Side-chain replacements in a minibinder against dephospho-CoA kinase

The target is dephospho-CoA kinase from Cyanobacteriota, the enzyme that carries out the last step of coenzyme A synthesis. The site is formed mostly by helices and their adjoining loops, and it mixes charged, polar and hydrophobic side chains.

Target sequence: MEKKDNKLIIGLTGGIATGKSTVSNYLTEKYLIPVLDADLIAREAVTINSPIFYNIINRYGEKILLSNGNLNREKLGKIIFNNKQEKTWLENQIHPFVFDSLQSQIKILSNSLIILSIPLLFEAKMTNLVNQIWVVSCDFSTQLNRLKIRNNLTENEAISRINSQMPLTQKLELADIIIDNNKNLADLHRQIDLIMSSKFYKN

The starting design, a 78-residue minibinder: DAELVKALDEAVEEDLSPGPGPPPSDEGLRELLDVRARAEEFLRTSDAPPDTRAVVRDSAGEISEAIRHLRALLAAMR

In silico complex, binder last:
């Protein structure tokens, strides 16, 4: 049994294009809450000479390397895009590293409140790391339009991308706090400020 | 500005998967700082539609997180 000290560990997630980083950045800037970003840690997992780096070379051969010895991330991206089995294999290499890194950093930090920014919190089965789950939400039409803009996608491509993840409605059912990002930035900040004014989050 | 949005998207990784991107470098840090500065200028000066502004703002937030992370990596390498 691993007990969390008196720290409150918040898993911050959402749907594609719902604005999770706008929320986490405001929490960092105004409330000075440390945010641990799972995507950035995942990128570190495959640094040169790491165990995962060697496992990738062993699986795909030296052709997966650039001339300078680093991973050819574009080639690796193409392999996992075209083959779900290879995507799953790579995720099984990376997700334990991310989990362990998040857990270790939580133990080192002295802060009473820590945000784990994890877009795939549920899909990667990382809920064991957190005391509370905050979900950033917006309407499907807003999500769709923002994703089309962000990635220059057709409507069908954007719908497919949204449908590749756990439905946002299911994430909302599991949330302790829902942050609605359908309106303007002032409203978003107002919601966050109201949440943070609670006695529960002061410390 | 579709060119800015593309630059922002290329600067950020998603969904716990490794994607295309260079190894940590001082040049990479300068590129992130430049793209964030462009995003901040856009948000200060543009009357673009709300969803475009929201996309740029969210991407700028992701880049701010990446900058902090990259600075820590580069410091550790020295």
């Amino acid at each position: 049994m691993e007990k969390k000290d008196n720290k409150l560990i918040i898993g911050l997630t959402g749907g594609i294009a719902t604005g999770k980083s706008t929320v986490s950045n405001y929490l960092t800037e105004k409330y000075l809450i440390p945010v641990l970003d799972a995507d950035l840690i995942a990128r570190e997992a495959v640094t040169i000479n790491s165990p995962i780096f060697y496992n990738i070379i062993n699986r795909y051969g030296e052709k997966i390397l650039l001339s300078n010895g680093n991973l050819n991330r574009e080639k690796l991206g193409k392999i996992i895009f075209n083959n779900k089995q290879e995507k799953t294999w790579l995720e099984n290499q990376i997700h334990p590293f991310v989990f362990d890194s998040l857990q270790s950093q939580i133990k080192i930090l002295s802060n009473s409140l820590i945000i784990l920014s994890i877009p795939l919190l549920f899909e990667a089965k990382m809920t064991n790391l957190v005391n509370q789950i905050w979900v950033v939400s917006c309407d499907f039409s807003t999500q769709l339009n923002r994703l089309k803009i962000r990635n220059n996608l057709t409507e069908n491509e954007a719908i497919s991308r949204i449908n590749s993840q756990m439905p946002l409605t299911q994430k909302l059912e599991l949330a302790d706090i829902i942050i609605d990002n359908n309106k303007n930035l002032a409203d978003l900040h107002r919601q966050i400020d109201l949440i943070m004014s609670s006695k529960f989050y002061k410390n | 500005d579709a060119e800015l949005v593309k630059a922002l998207d290329e600067a950020v990784e998603e969904d716990l998967s490794p994607g295309p991107g260079p190894p940590p470098s001082d040049e990479g840090l300068r590129e992130l700082l430049d793209v964030r500065a462009r995003a901040e200028e856009f948000l200060r000066t543009s009357d673009a539609p709300p969803d475009t502004r929201a996309v740029v703002r969210d991407s700028a937030g992701e880049i701010s997180e990446a900058i902090r992370h990259l600075r820590a990596l580069l410091a550790a390498m020295r």

At the start, the binder's first helix lies against target Arg43, Arg150, Asn151 and Arg161, and the loop after it also reaches the target. Its third helix runs from target Arg146 past Ser21 and Thr22 to Leu40 and Glu44. All structures and changes in binding described here are computed, not measured. Each candidate is made from the best design so far and compared with it.

Which is predicted to bind the target more tightly, the E13D/A54E candidate or the starting design? The starting design, by a wide margin. There, binder Glu13 forms a salt bridge with target Arg43, and binder Ala54 rests against target Arg146. The candidate cannot be placed reliably on the target, so its contacts are unknown. Aspartate may be too short for the salt bridge, or glutamate too large for the alanine's space, but the two effects cannot be separated. Neither replacement is kept.

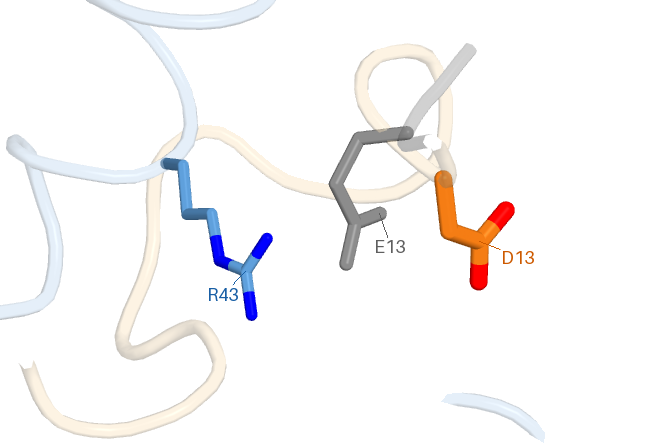
E13D beside target Arg43, with the candidate laid onto the earlier design's pose, the old side chain in gray, the new one in orange and the target in blue. Here and below, any dashes link polar atoms that lie close in one sampled model; the text goes by what most predictions agree on, which may be fewer bonds.

True or false: the D15Y candidate is predicted to bind less tightly than the starting design. False; it is expected to bind more tightly, and it becomes the best design so far. Binder Asp15 only grazes target Asp39, Pro119 and Gln165, while the tyrosine lightly brushes target Leu40 and Arg43. The first helix sits differently: binder Glu13 gives up its salt bridge, and the backbone at binder positions 13 and 14 gains hydrogen bonds to target Arg73, with position 14 also bonding to Arg43. Removing a negative charge near target Asp39 may favor this arrangement.

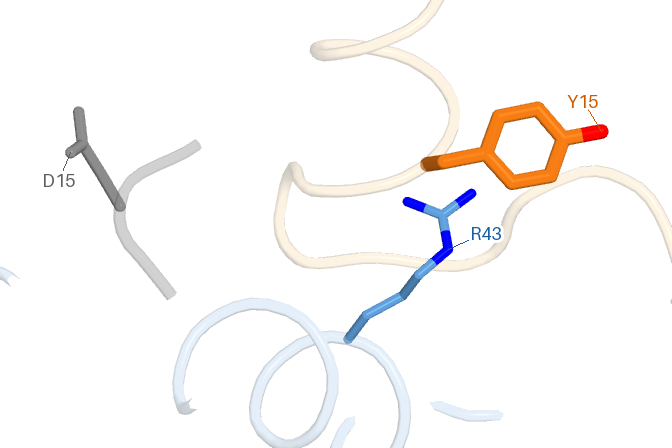
D15Y near target Arg43, with the old binder laid onto the new pose.

Does E65Y make this design a weaker binder in the model? No, predicted binding is essentially unchanged, and the replacement is not kept. Binder Glu65, in the third helix, hydrogen-bonds to target Ser24 but lies near the like charge of target Asp37. Tyrosine removes that charge, hydrogen-bonds to target Ser24, Thr28 and the Asn25 backbone, and leans on Val35. The contacts do not explain why this richer set brings no gain.

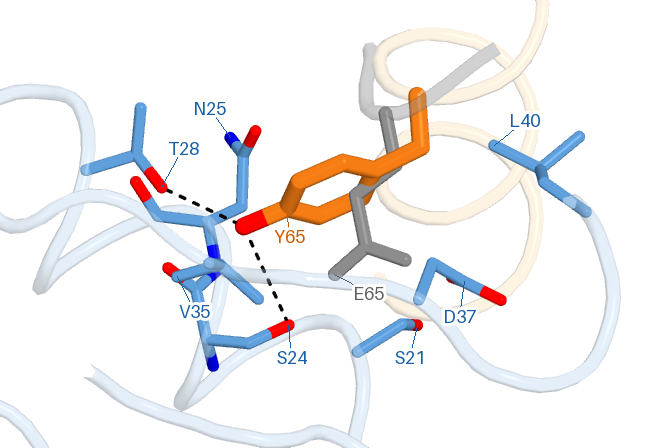
E65Y among target Ser24, Asn25, Thr28, Val35 and Asp37.

Is predicted binding better after S17G, or not? Not better; it is about the same, so the binder retains Ser17. This loop residue hydrogen-bonds to target Arg43 through its backbone, which glycine can also do, and that probably makes the side chain dispensable. An added backbone hydrogen bond from binder Pro20 to the same arginine brings no evident benefit.

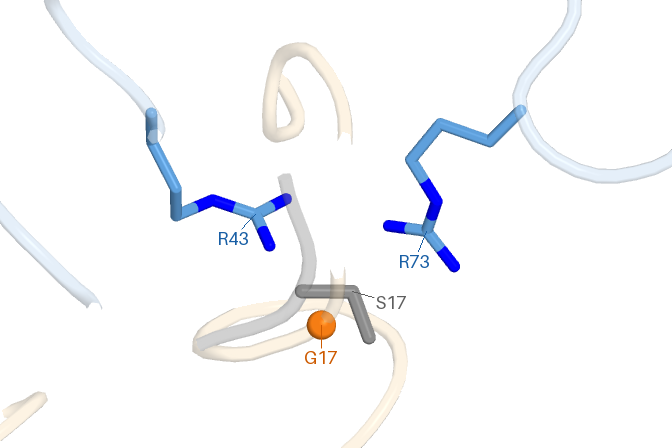
S17G with target Arg43 and Arg73.

Compare the E13Y candidate with the best design so far: which is expected to bind more tightly? Neither; they look equivalent, and the binder keeps Glu13. Since D15Y, this first-helix position has met the target through a backbone hydrogen bond to Arg73. Tyrosine preserves that bond, which suggests that the side chain matters little in this pose.

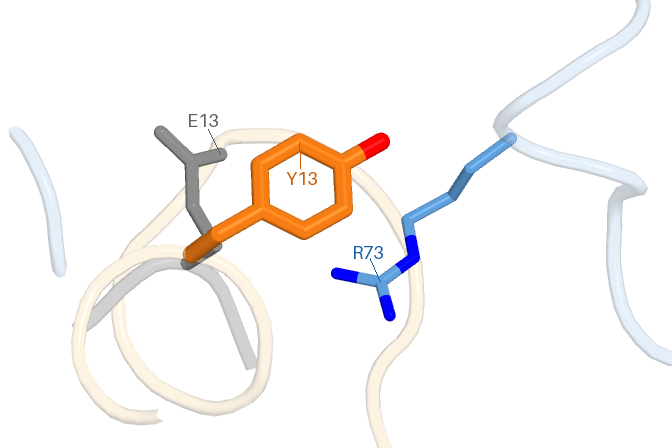
E13Y beside target Arg73.

True or false: P50E/E65S loosens the predicted binding. False; it tightens it, and both replacements are carried forward. At the start of the third helix, binder Pro50 has no lasting contact, whereas glutamate rests against target Asn184. Farther along, binder Ser65 loses the glutamate's hydrogen bond to target Ser24 and forms one with target Asp37. Offering a hydroxyl to an acid in place of a repelling charge is plausibly helpful, but either replacement, or both, could account for the gain.

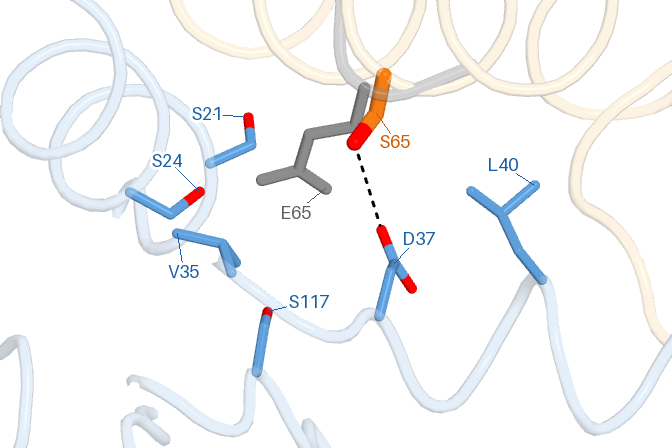
E65S with target Ser21, Ser24, Val35, Asp37 and Leu40.

Does G21P/E50R make the design a weaker predicted binder? Yes, weaker, and both replacements are dropped. In the binder's loop, Gly21 hardly reaches target Arg43 and Arg73, while proline settles against Arg43. Binder Arg50 loses the glutamate's contact with target Asn184 and only skims Asn182 and Lys183, although binder Arg57 gains contact with target Thr22. A positive charge near the target lysine may be unfavorable, or proline may restrict the loop; this pair does not distinguish the two.

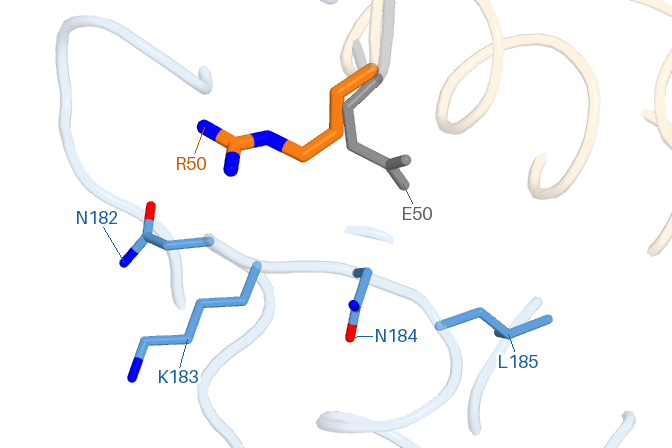
E50R near target Asn182, Lys183, Asn184 and Leu185.

Is binding computed to be better after D9R, or not? Better, yes, and this candidate is now the best design so far. Binder Asp9, in the first helix, hydrogen-bonds to target Asn151. Arginine instead lies against target Arg150, while binder Asp58 trades some hydrogen bonding with target Ser21 for close packing. Arginines can stack their flat guanidinium groups despite their like charges, so the added contact may outweigh the repulsion, though charge alone would suggest the opposite result.

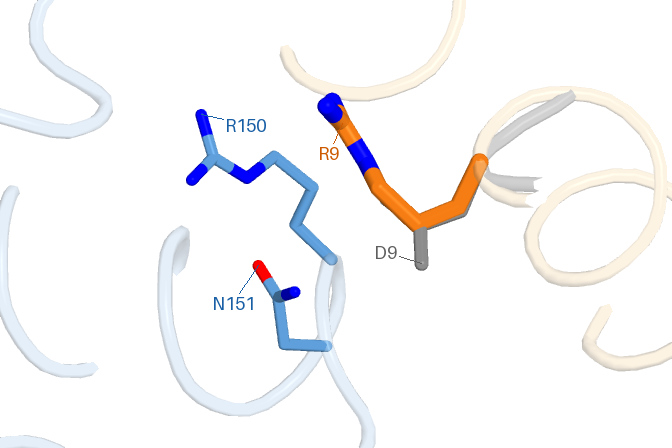
D9R beside target Arg150 and Asn151.

Between the G19M candidate and the best design so far, which has the tighter modelled binding? Neither has an edge, so the glycine stays. Binder Gly19 sits in the loop, at the fringe of target Arg43, Val46 and Arg73. Methionine reaches target Arg73 and Leu76, and its backbone hydrogen-bonds to Arg43. Binder Pro20 meanwhile loses its packing against target Arg73, so the new contacts may simply offset the old.

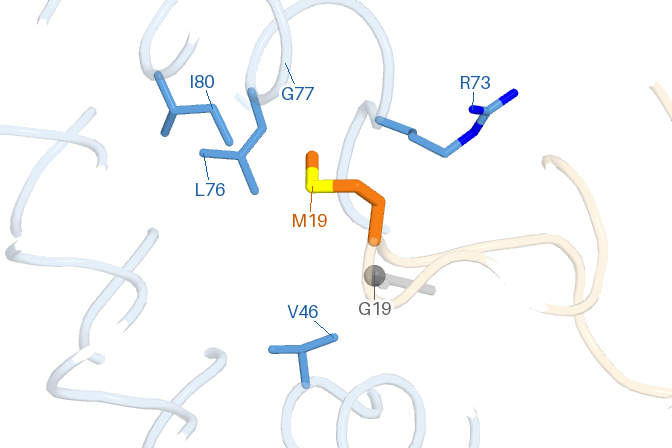
G19M with target Val46, Arg73, Leu76 and Ile80.

True or false: the D58K candidate is expected to bind less tightly than the best design so far. True, far less tightly, and it is discarded. Binder Asp58, in the third helix, nestles against target Gly19 and Ser21 and hydrogen-bonds to the backbone of Ser21 and Thr22, as well as to the Thr22 side chain. Backbone amides at the start of a helix are well suited to holding a small anion. Lysine is longer, positive and unable to accept those bonds with its side chain, which probably explains why no dependable bound structure emerges.

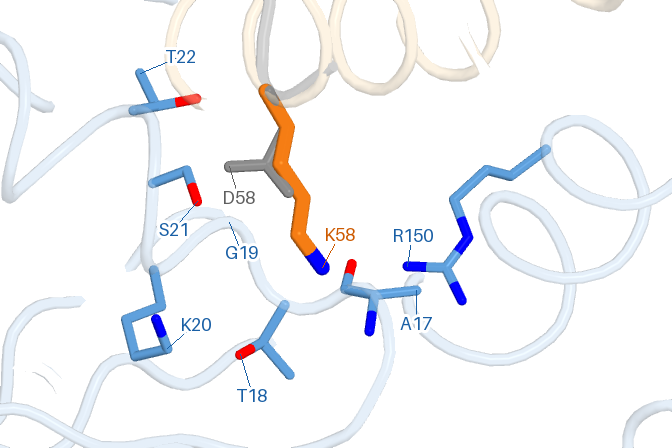
D58K near target Gly19, Lys20, Ser21 and Thr22, with the candidate laid onto the earlier design's pose.

Does R57A weaken the predicted binding? No, it stays about level, and the replacement is not adopted. Binder Arg57, in the third helix, touches target Leu185, and alanine still does. A leucine offers nothing for a charged group to pair with, so the part of the side chain nearest the backbone may be all this contact needs.

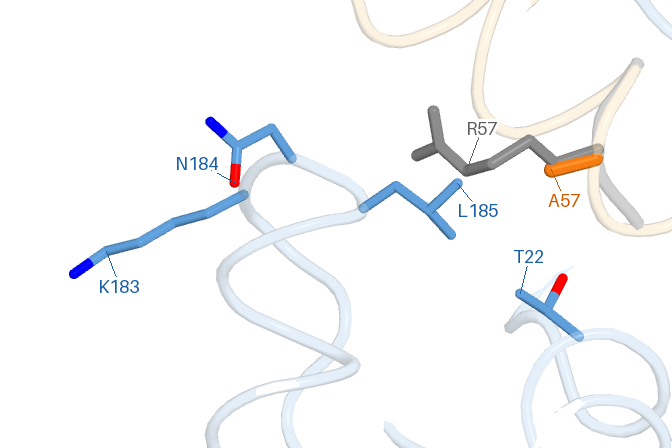
R57A with target Thr22, Lys183, Asn184 and Leu185.

Is modelled binding better after L16F/E50Q, or not? Not better; it is roughly unchanged, and neither replacement is kept. Binder Leu16, in the first helix, contacts target Leu40, and phenylalanine extends that contact to Asp39. Binder Gln50 keeps the glutamate's contact with target Lys183, loses Asn184 and hydrogen-bonds to the Asn182 backbone. Binder Tyr15 gains contact with target Leu40, but the binder's loop loses a hydrogen bond to target Arg43 and packing against Val46 and Arg73. The gains and losses may cancel.

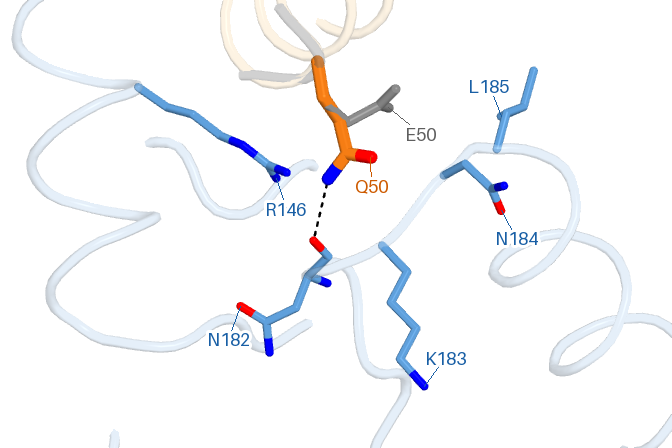
E50Q near target Arg146, Asn182, Lys183 and Asn184.

Set the R57I candidate beside the best design so far: which is predicted to hold the target more tightly? Neither; they come out alike, and the binder retains Arg57. Isoleucine keeps the contact with target Leu185 and adds Thr22, while binder Glu50 loses touch with target Lys183. With arginine, alanine and isoleucine faring similarly, neither charge nor hydrophobic bulk seems to count for much here.

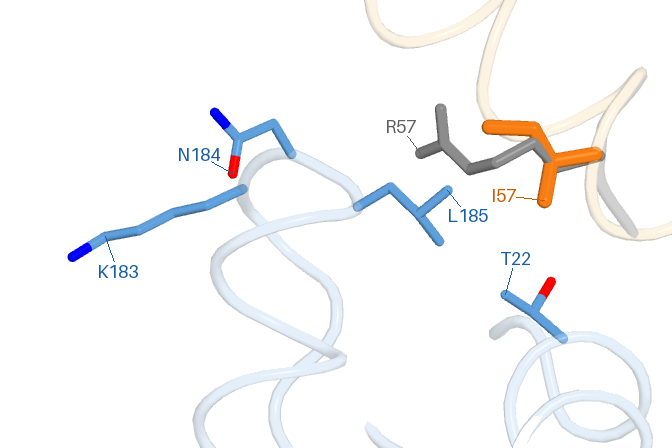
R57I with target Thr22, Lys183, Asn184 and Leu185.

True or false: S65A lowers the predicted affinity. False; it is roughly equal, and the serine stays. In the model of the best design so far, binder Ser65 makes only glancing contact with target Asp37 and Leu40, and alanine does likewise. The hydroxyl therefore appears unnecessary, which argues against its hydrogen bond being the source of the earlier gain from P50E/E65S.

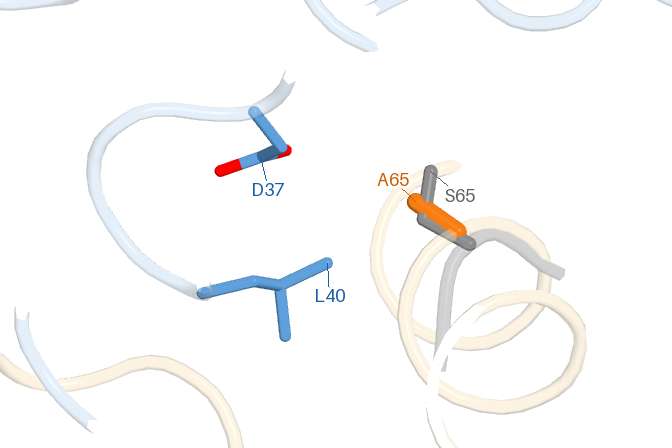
S65A beside target Asp37 and Leu40.

Is S59D expected to make the design a weaker binder? No, computed binding is much the same, and the replacement is left out. Binder Ser59, in the third helix, scarcely meets target Arg150, while aspartate lies against it without forming a salt bridge. Binder Val5 gains contact with target Ile149, and binder Asp58 exchanges packing for hydrogen bonding at target Ser21. Merely placing an acid near an arginine seems insufficient to help.

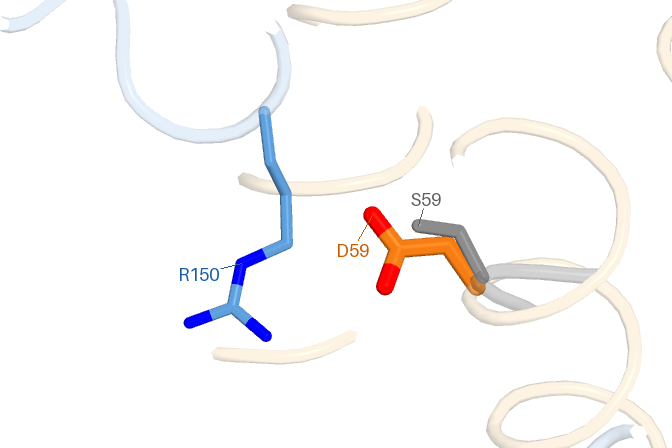
S59D beside target Arg150.

Is predicted binding better after D51Y, or not? It is worse, so the aspartate remains. Binder Asp51, early in the third helix, hydrogen-bonds to target Asn145 and forms a salt bridge with target Arg146. Tyrosine gives these up to rest on target Ile149, and binder Glu50 loses contact with target Lys183. The hydrophobic contact apparently cannot repay the loss of a well-matched charge pair and hydrogen bond.

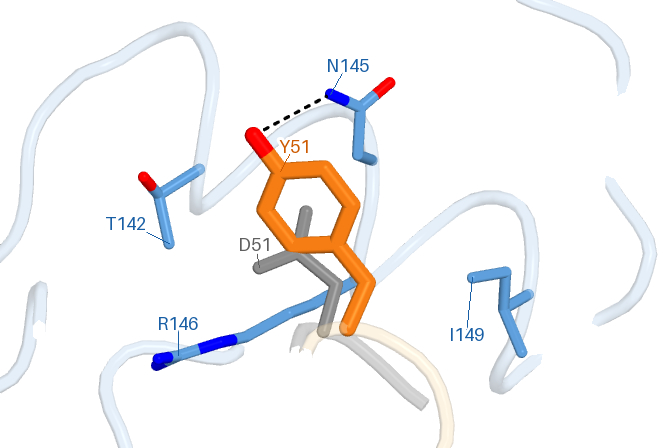
D51Y among target Thr142, Asn145, Arg146 and Ile149.

Which binds more tightly in the model, the E14N candidate or the best design so far? Neither; they appear equivalent, and the binder keeps Glu14. This first-helix residue hydrogen-bonds to target Arg43 through its backbone, whereas asparagine only brushes target Arg43 and Arg73. Backbone bonds from binder Ser17 and Pro20 to these arginines also disappear. The contacts leave it unclear why those losses cost so little.

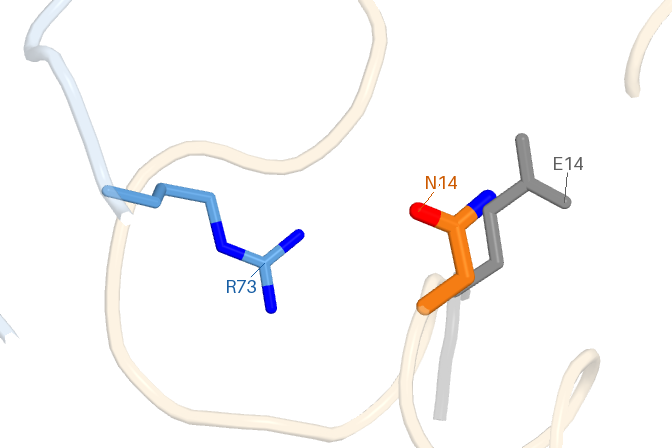
E14N near target Arg73.

True or false: the L16A candidate is predicted to bind less tightly than the best design so far. False; its predicted binding is tighter, and the replacement is kept. Binder Leu16 presses against target Leu40, while alanine makes only faint contact with target Asp39, Leu40 and Arg43. Binder Glu50 also loses contact with target Lys183. The contacts do not account for the gain. A small, helix-favoring residue may let its neighbors settle more easily, which would fit the lack of improvement when phenylalanine is paired with E50Q.

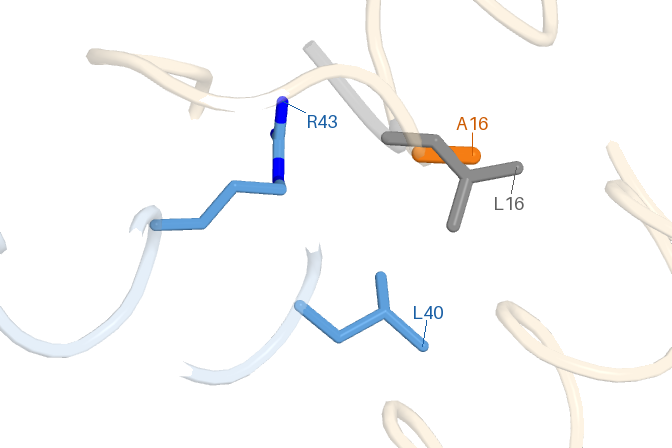
L16A beside target Leu40 and Arg43.

The best design overall is this L16A candidate, which carries D9R/D15Y/L16A/P50E/E65S. It is predicted to bind far better than the starting design, and its interface is modelled with confidence.

Its sequence: DAELVKALREAVEEYASPGPGPPPSDEGLRELLDVRARAEEFLRTSDAPEDTRAVVRDSAGEISSAIRHLRALLAAMR

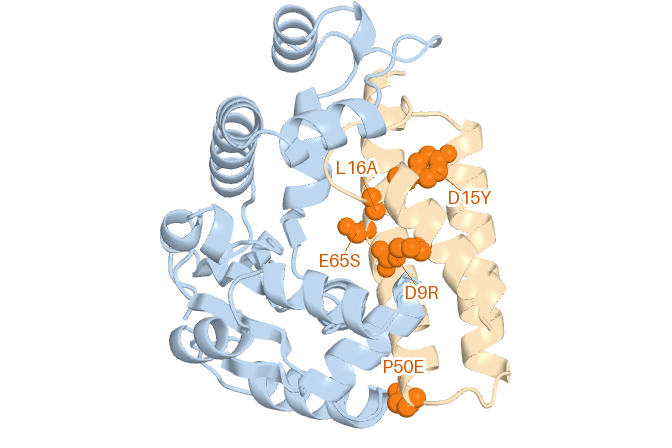
The whole final complex, with the target in pale blue, the binder in pale orange and the side chains that differ from the start as orange spheres.

The predictions favor a binder anchored by short acidic side chains on its third helix: Asp58 against the backbone of target Ser21 and Thr22, and Asp51 against target Asn145 and Arg146. Between them, binder Ala54 and Val55 supply compact nonpolar contact with the target helix bearing Arg146. Binder Glu50 and Ser65 are favored as a pair, with alanine serving equally well at position 65, while position 57 accepts quite different side chains.

On the binder's first helix, the predictions favor arginine at position 9 against target Arg150, tyrosine over aspartate at 15, and a small alanine at 16. The end of this helix and the following loop meet target Arg43 and Arg73 largely through backbone hydrogen bonds, and they tolerate several replacements. The changes to avoid are lysine at binder position 58, tyrosine at 51, and the pairs E13D/A54E and G21P/E50R. Adding bulk just to touch more of the target, as with binder Met19 or Tyr65, brings no predicted advantage.